The target is the thiol:disulfide interchange protein DsbA from Burkholderiales.

Target sequence: MTNRRRFLLSAAAAGFATLGGAASPIARAQASNDDDVVTGTPNVPGRGSQEDSKINIRPYLEIGNFAEDRNRVFMFFLYTCPFCAQYAQSLESWGKTMPKPMLFVPVPLMIDDPVALSAAAAYYVARSLVPDRMADFEGFAYTAGQQHYPAPTPVDFPQILYRMGLQRNAVLTALHSQETRDRLQRAAALARRYRINVTPDFGVGGRFVTNANYTGGNYDTLVQLLNGLVSKVMS

Starting binder sequence: MMLVVEFKSQKAALLFFLFARKEYEKKGKFLFEGAEAVKDKKTGKTYRIFIKDREIVEKFKKKYPDIEFKIL

Predicted starting complex, target first:
Amino acid sequence: MTNRRRFLLSAAAAGFATLGGAASPIARAQASNDDDVVTGTPNVPGRGSQEDSKINIRPYLEIGNFAEDRNRVFMFFLYTCPFCAQYAQSLESWGKTMPKPMLFVPVPLMIDDPVALSAAAAYYVARSLVPDRMADFEGFAYTAGQQHYPAPTPVDFPQILYRMGLQRNAVLTALHSQETRDRLQRAAALARRYRINVTPDFGVGGRFVTNANYTGGNYDTLVQLLNGLVSKVMS
Amino acid sequence: MMLVVEFKSQKAALLFFLFARKEYEKKGKFLFEGAEAVKDKKTGKTYRIFIKDREIVEKFKKKYPDIEFKIL
Repeated sequence: MTNRRRFLLSAAAAGFATLGGAASPIARAQASNDDDVVTGTPNVPGRGSQEDSKINIRPYLEIGNFAEDRNRVFMFFLYTCPFCAQYAQSLESWGKTMPKPMLFVPVPLMIDDPVALSAAAAYYVARSLVPDRMADFEGFAYTAGQQHYPAPTPVDFPQILYRMGLQRNAVLTALHSQETRDRLQRAAALARRYRINVTPDFGVGGRFVTNANYTGGNYDTLVQLLNGLVSKVMS
Repeated sequence: MMLVVEFKSQKAALLFFLFARKEYEKKGKFLFEGAEAVKDKKTGKTYRIFIKDREIVEKFKKKYPDIEFKIL
């Protein structure tokens, strides 16, 4: 049995078997707030090596202050990422609980990889053509992406739309549309702005980036951290 | 290839993540990694970092030879 197979089976079973929007496949995290926020996060490794991590010993990265993003929490994702597959539904449920005017905005990660580029294009075509069926599309997309993870085999994400009953010409027209190109360019620009190099990764209010690596793989702690960062952006 | 690097300490796992992030920012390449905490009745709680690049793991071992970890 390989670590990838064991990991994939564990992620899929645990994350989606839990109803009620609970995000915790792991022990309930403690909560902590404000500038040094993260429950259960020790001081960054920099307690013994502060010189090496002097730029940020907090459980997040500061990337500036992009005012146009103030009311957004972006979740950068890949359909081939097993953590995205396991936690996306619960994270989206959490996103709906954010105070107004905050919006939770999933962003397909634009990287130089044909599988990721195909997925991003199909994501935006699905949002354009079948916005009321995005949950179905993403469910199929994660299933397809996980069947090919970690193997670098092609995944035909637009094929999912054909299986959902969309006409081939409509899908191809949308795939080549200016709207889709513009959305893909914006997704790529956001990934660069937030310096994304892991999934799932979270860009908060034009100011912060965090992910479960900062919380020891604890997604309940990550949600509490996200709540704290949202509070900081809103204050 | 996806590597799974397992630490007994959350501080050590975070140190590895921050090290890897700096290395990837130098290279301008995407690093696909996630993290999980694993509870084993026999060994206790461990912390896993998922990384594609073995070179970065080897650089980390050279820089921090006293930090124990294993590759799963």

All structures here are computed, and their implications for binding are predictions that no experiment has checked.

Q: The starting binder is the first reference. What happens when it takes Ala12 to Lys, Lys22 to Glu and Glu33 to Met?

A: Predicted affinity rises, and this mutant becomes the reference. Loop residue 33 still rests against target Val198, whose nonpolar side chain plausibly suits methionine better than glutamate. The other two new residues, in the first helix, make no lasting target contact. The binder also shifts, bringing its Leu14 against target Ile57, and no single substitution can take the credit.

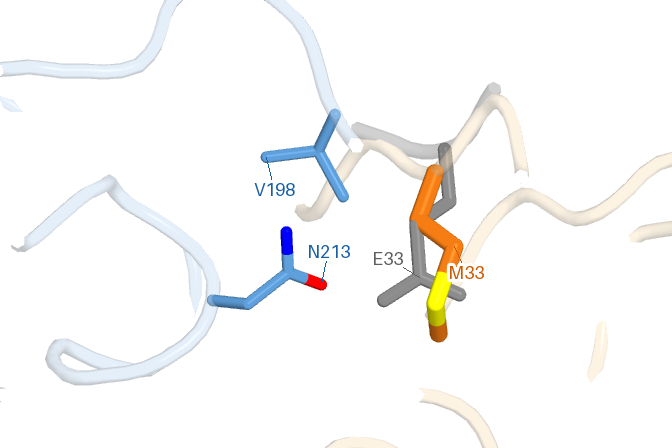
Glu33 to Met near target Val198 and Asn213, with the old side chain gray, the new one orange and target residues blue. Throughout, dashed lines are the polar contacts of just the one model drawn; a bond that most other predictions lack is treated as absent in the text.

Q: How does the binder fare with Leu18 to Glu, Met33 to Phe and Ala35 to Gln?

A: The combination is predicted to diminish binding. Glu18 gains a hydrogen bond to target Tyr214, and Gln35 bonds to target Asn213, but Phe33 leaves target Val198 for Tyr149. That departure, or placing a charge against nonpolar target Ile57, may outweigh the new bonds.

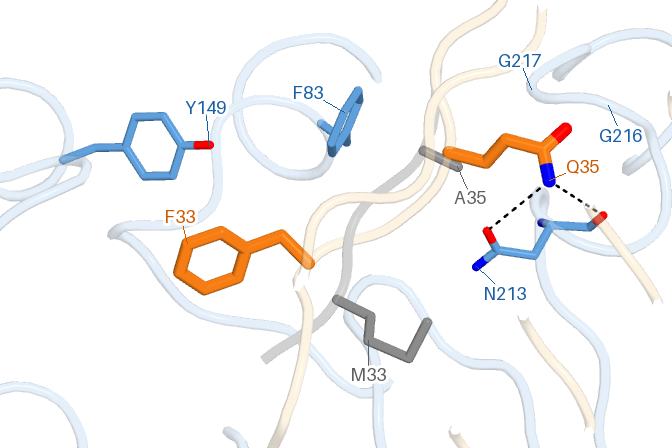
Ala35 to Gln and Met33 to Phe near target Tyr149 and Asn213, with the old binder overlaid on the new pose.

Q: What follows from the binder loop substitutions Phe30 to Thr and Ala35 to Trp?

A: Predicted affinity falls sharply. Phe30 sits among target Leu78, Leu109, Ile111, Asn197 and Val198, whereas the smaller threonine reaches only Ile111. Trp35 spreads over more of the target around Asn213, but this probably cannot repay emptying a largely hydrophobic site.

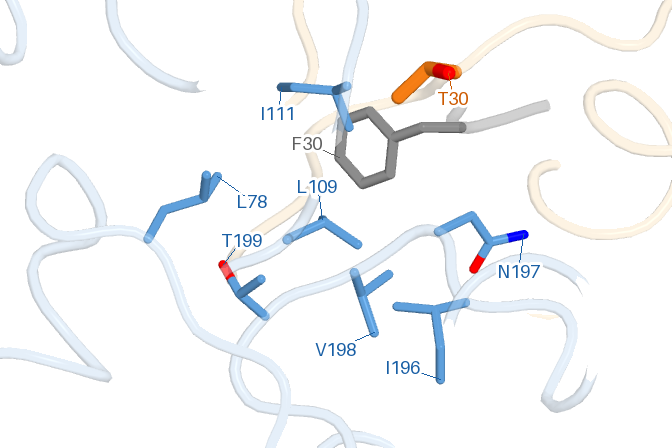
Phe30 to Thr among target Leu78, Leu109, Ile111 and Val198.

Q: What about Gln10 to Phe in the binder's first helix, with Ala35 to Arg?

A: This pair is predicted to diminish binding. Phe10 lies against target Tyr214 and Thr215, but its ring cannot replace glutamine's hydrogen bond to the backbone of target Asp36. Arg35 adds contact with target Ala212, while binder Phe30 loses target Leu109 and Val198 as the pose shifts. Either loss could matter.

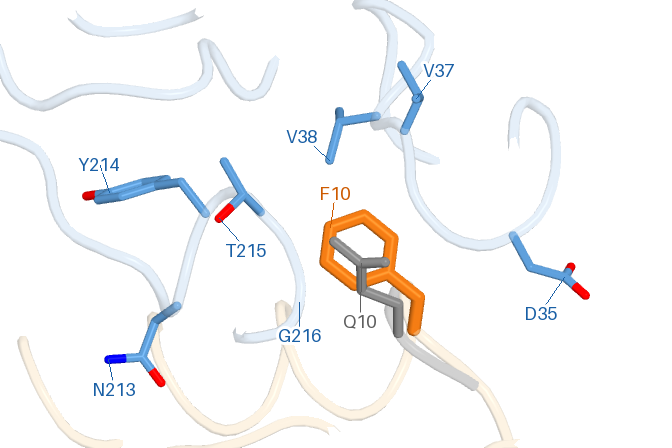
Gln10 to Phe near target Val38, Tyr214 and Gly216, with the old binder overlaid on the new pose.

Q: And if binder Gln10 to Leu accompanies Gly34 to Met?

A: Predicted affinity falls. Leu10 stays beside target Asp36 without the hydrogen bond, and Met34 reaches from the loop to target Phe83, Val198 and Pro200. Meanwhile, binder Arg21 loses target Leu61 and Tyr214, suggesting that the added contacts come at the expense of existing ones.

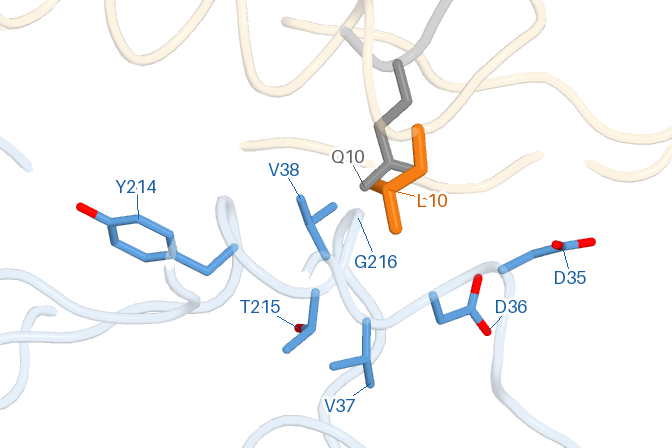
Gln10 to Leu near target Asp35 and Asp36.

Q: What do Leu18 to Arg and Lys52 to Tyr do to the binder?

A: They are predicted to diminish binding. Helix residue 18 keeps target Ile57 but loses Tyr214, while loop residue 52 stays against target Tyr149. A charged arginine probably suits the aliphatic and aromatic neighbors of position 18 less well than leucine.

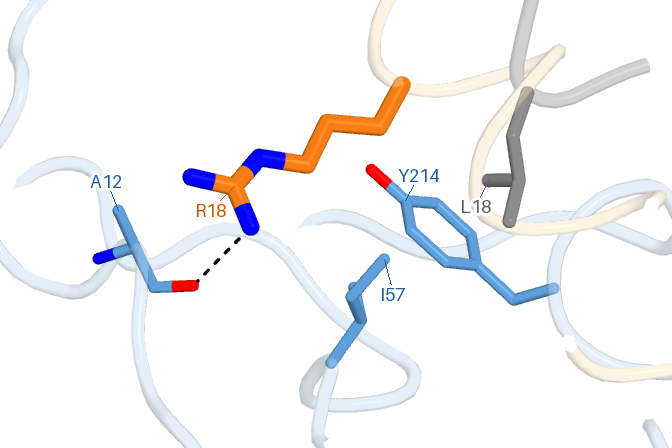
Leu18 to Arg near target Ile57 and Tyr214.

Q: What if the binder takes Arg21 to Pro and Phe30 to Trp?

A: Predicted affinity falls steeply. Pro21 loses target Leu61 and the hydrogen bond to target Tyr214, and may distort the first helix. Trp30 keeps only target Asn197, suggesting that its larger ring does not fit the hydrophobic site.

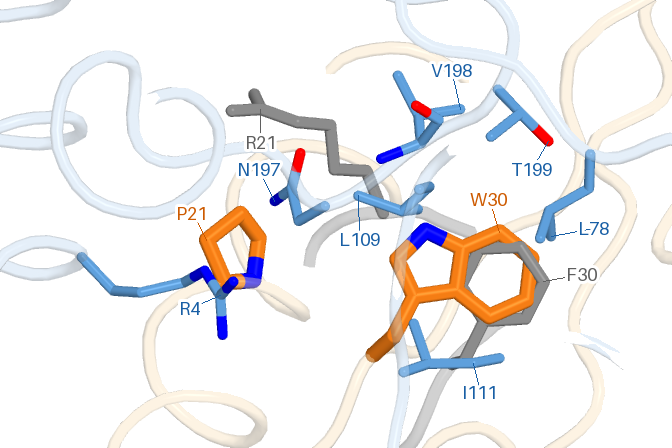
Phe30 to Trp and Arg21 to Pro, with target Leu78, Leu109, Ile111 and Asn197.

Q: How does a binder carrying Leu18 to Met and Phe50 to Ala compare?

A: Its predicted affinity falls. Although nonpolar, Met18 loses target Tyr214, hinting that leucine's branched shape matters. Ala50, on the third strand, still meets target Phe83 but offers it no aromatic ring, so either substitution may be responsible.

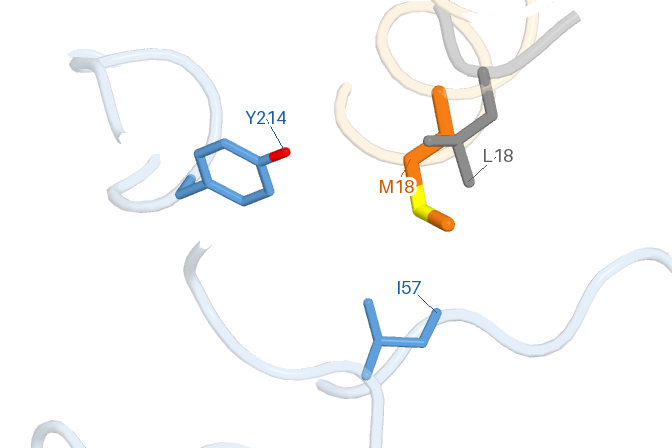
Leu18 to Met near target Ile57 and Tyr214.

Q: What comes of binder Arg21 to Lys, Leu31 to Met and Tyr47 to Gln?

A: Predicted affinity is essentially unchanged, and the reference stays. Lys21 keeps the positive charge and hydrogen bonds to target Asn197 and the Arg195 backbone instead of Tyr214. Loop residue 31 still only grazes the target, and strand residue 47 still meets target Gly216.

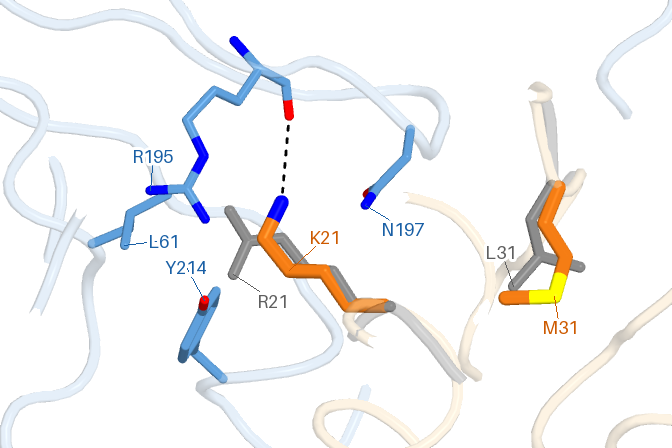
Arg21 to Lys and Leu31 to Met near target Arg195 and Asn197, with the old binder overlaid on the new pose.

Q: What about the binder loop substitutions Glu25 to Trp, Leu31 to Phe and Phe32 to Lys?

A: They are predicted to diminish binding greatly. No reliable pose emerges, so the new contacts are unknown. In the reference, residues 25 and 31 only brush the target, while Phe32 covers target Cys81, Pro82 and Phe83, a nonpolar patch that lysine may suit poorly.

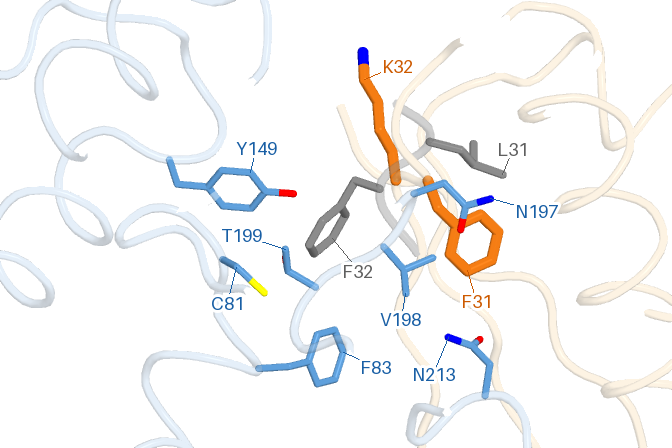
Phe32 to Lys and Leu31 to Phe near target Cys81, Phe83 and Val198, with the mutant overlaid on the reference pose.

Q: How does the binder respond to Met2 to Arg and Met33 to Arg?

A: Predicted affinity falls. Loop residue 2 nearly lets go of target Tyr149, as does residue 33 of target Val198. As with the original glutamate at 33, a charge seems a poor partner for that valine.

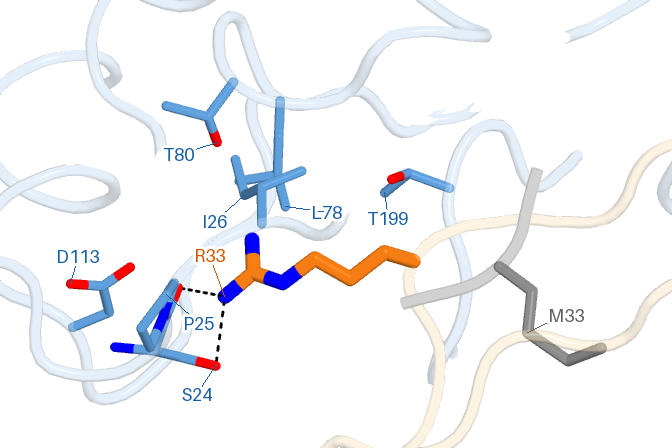
Met33 to Arg, with target Leu78, Thr80 and Thr199.

Q: What results from binder Arg21 to Phe with Glu25 to Tyr?

A: A large fall in affinity is predicted. The pose is too uncertain for contacts to explain it, though phenylalanine cannot supply arginine's hydrogen bond to target Tyr214.

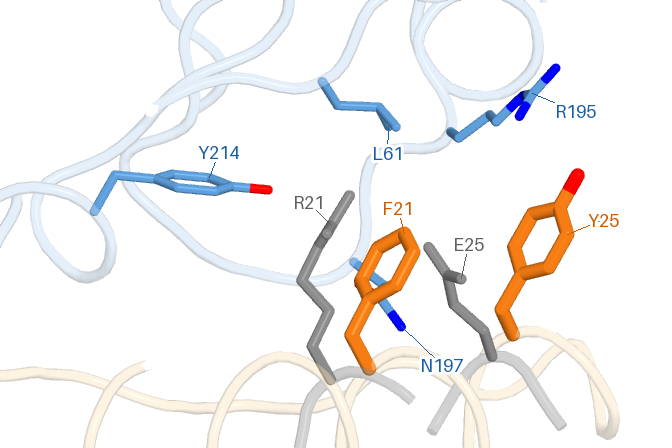
Arg21 to Phe and Glu25 to Tyr, with target Leu61, Arg195, Asn197 and Tyr214.

Q: And Phe17 to Met in the binder's first helix, with Ala35 to Ser?

A: This mutant is predicted to diminish binding markedly. Met17 retains target Asn213 and Tyr214, and Ser35 adds hydrogen bonds to target Asn213 and Gly217, so these contacts do not explain the drop. Losing the aromatic ring beside target Tyr214 may contribute.

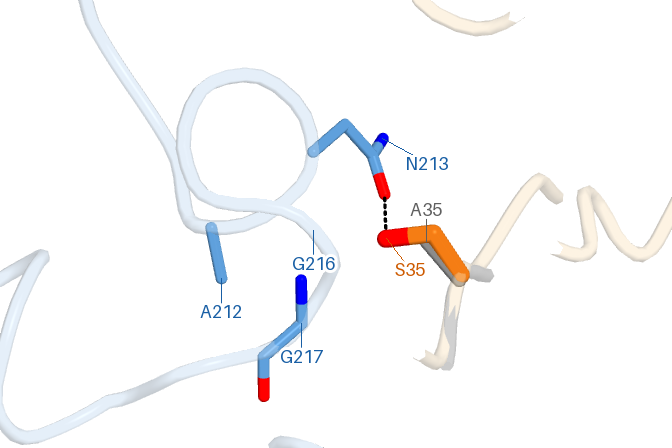
Ala35 to Ser near target Asn213 and Gly217, with the old binder overlaid on the new pose.

Q: What happens with Val38 to Leu and Ile49 to Val, on the binder's second and third strands?

A: The pair is predicted to boost binding, and this mutant becomes the reference. Before and after, residue 38 has no lasting target contact and residue 49 only grazes target Asn213. Binder Arg21 switches its hydrogen bond from target Tyr214 to the Arg195 backbone. The benefit may be indirect, through the binder's own packing.

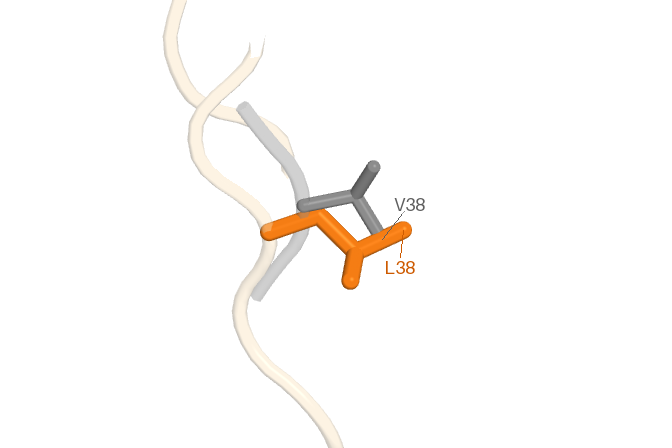
Val38 to Leu, with no target residue close enough to show.

Q: How do binder Gly34 to Met and Ala37 to Pro fare?

A: Predicted affinity falls sharply. Met34 reaches target Cys81, Pro82 and Phe83, and Pro37 meets target Phe83, Tyr87 and Tyr219, where the old residues made only glancing contact. The cost may lie in the backbone: the loop loses glycine's flexibility, and proline can disrupt the second strand.

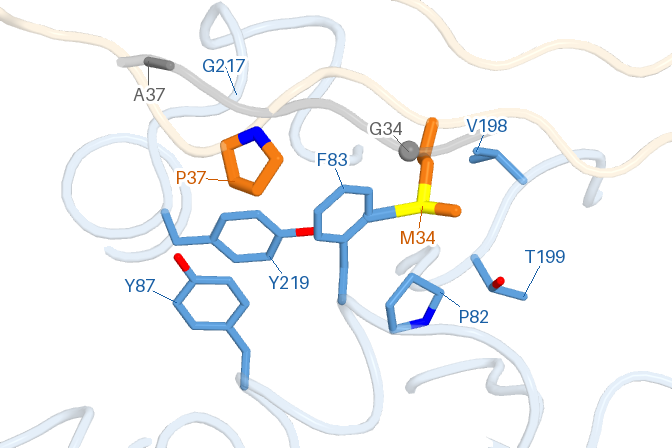
Gly34 to Met and Ala37 to Pro near target Pro82, Phe83, Tyr87 and Tyr219.

Q: What about binder Phe50 to Tyr with Ile67 to Val?

A: Predicted affinity holds about steady, and neither substitution is kept. Tyr50 preserves an aromatic ring against target Phe83, and loop residue 67 has no lasting target contact either way.

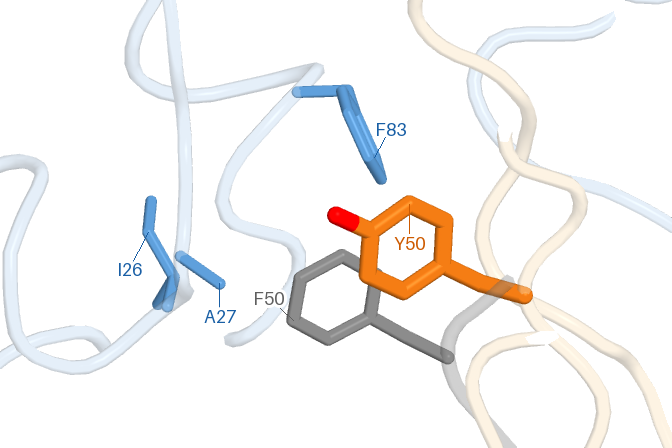
Phe50 to Tyr beside target Phe83.

Q: What follows from Tyr24 to Pro and Glu68 to Lys, both in binder loops?

A: Predicted affinity rises, making this mutant the reference. Neither position holds a target contact before or after, but the pose shifts: binder Phe17 gains target Val198, and binder Phe30 gains target Leu78 and Thr199. This added packing may outweigh the lost salt bridge between binder Glu25 and target Arg195.

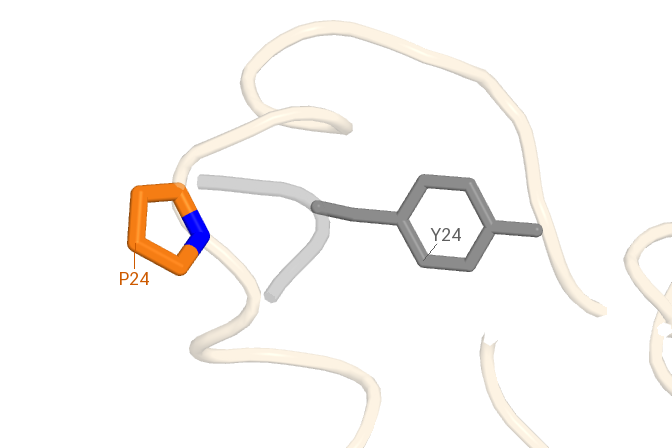
Tyr24 to Pro, with the old binder overlaid on the new pose and no target residue close enough to show.

Q: What do binder Met2 to Ile and Arg21 to Tyr do?

A: They are predicted to diminish binding. Ile2 gains target Tyr149, while Tyr21 keeps target Leu61 and bonds to the Arg195 backbone instead of Tyr214. Binder Leu31 loses its backbone hydrogen bond with target Asn197, which may contribute to the decline.

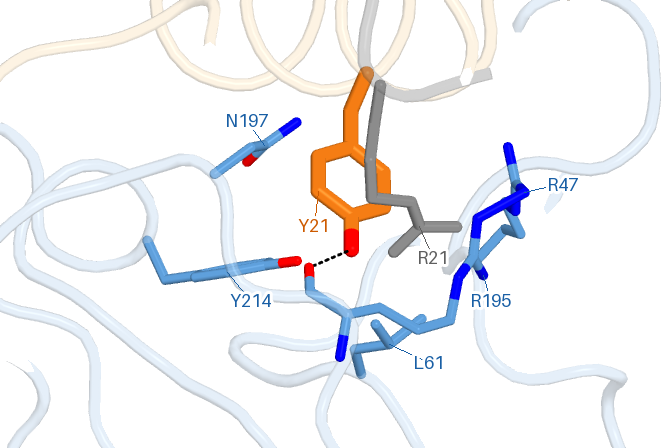
Arg21 to Tyr near target Leu61, Arg195, Asn197 and Tyr214.

The best design overall carries Ala12 to Lys, Lys22 to Glu, Tyr24 to Pro, Glu33 to Met, Val38 to Leu, Ile49 to Val and Glu68 to Lys. Its predicted affinity is far above the starting binder's, and its interface is modeled with confidence.

Final binder sequence: MMLVVEFKSQKKALLFFLFAREEPEKKGKFLFMGAEALKDKKTGKTYRVFIKDREIVEKFKKKYPDIKFKIL

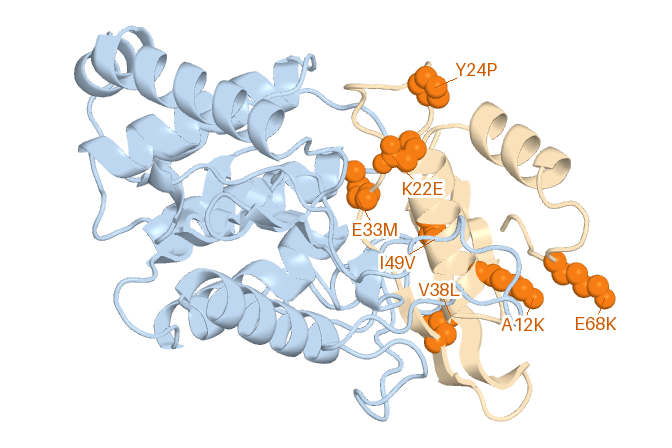
The final complex, with the target pale blue, the binder pale orange and side chains that differ from the start as orange spheres.

The predictions favor a binder that grips this target with a loop and a helix. In the loop, Phe30 fills the hydrophobic site at target Leu78, Leu109 and Ile111, the backbones of residues 31, 32 and 34 hydrogen bond with target Asn197 or Thr199, and nonpolar Met33 ends up against target Cys81 and Pro82. Small residues appear best at 34 and 35. In the helix, nonpolar Leu14, Phe17 and Leu18 gather around target Tyr214, and position 21 suits a long, positively charged hydrogen bond donor. An aromatic ring at binder position 50 partners target Phe83.

Because substitutions came in groups, the warnings are tentative: avoid resizing binder Phe30, replacing Phe17, putting charges at 18, 32 or 33, adding bulk at 34 or 35, or placing proline at 21 or 37. Extra contacts often accompany lower predicted affinity, whereas changes away from the interface can raise it, perhaps by seating the existing contacts better.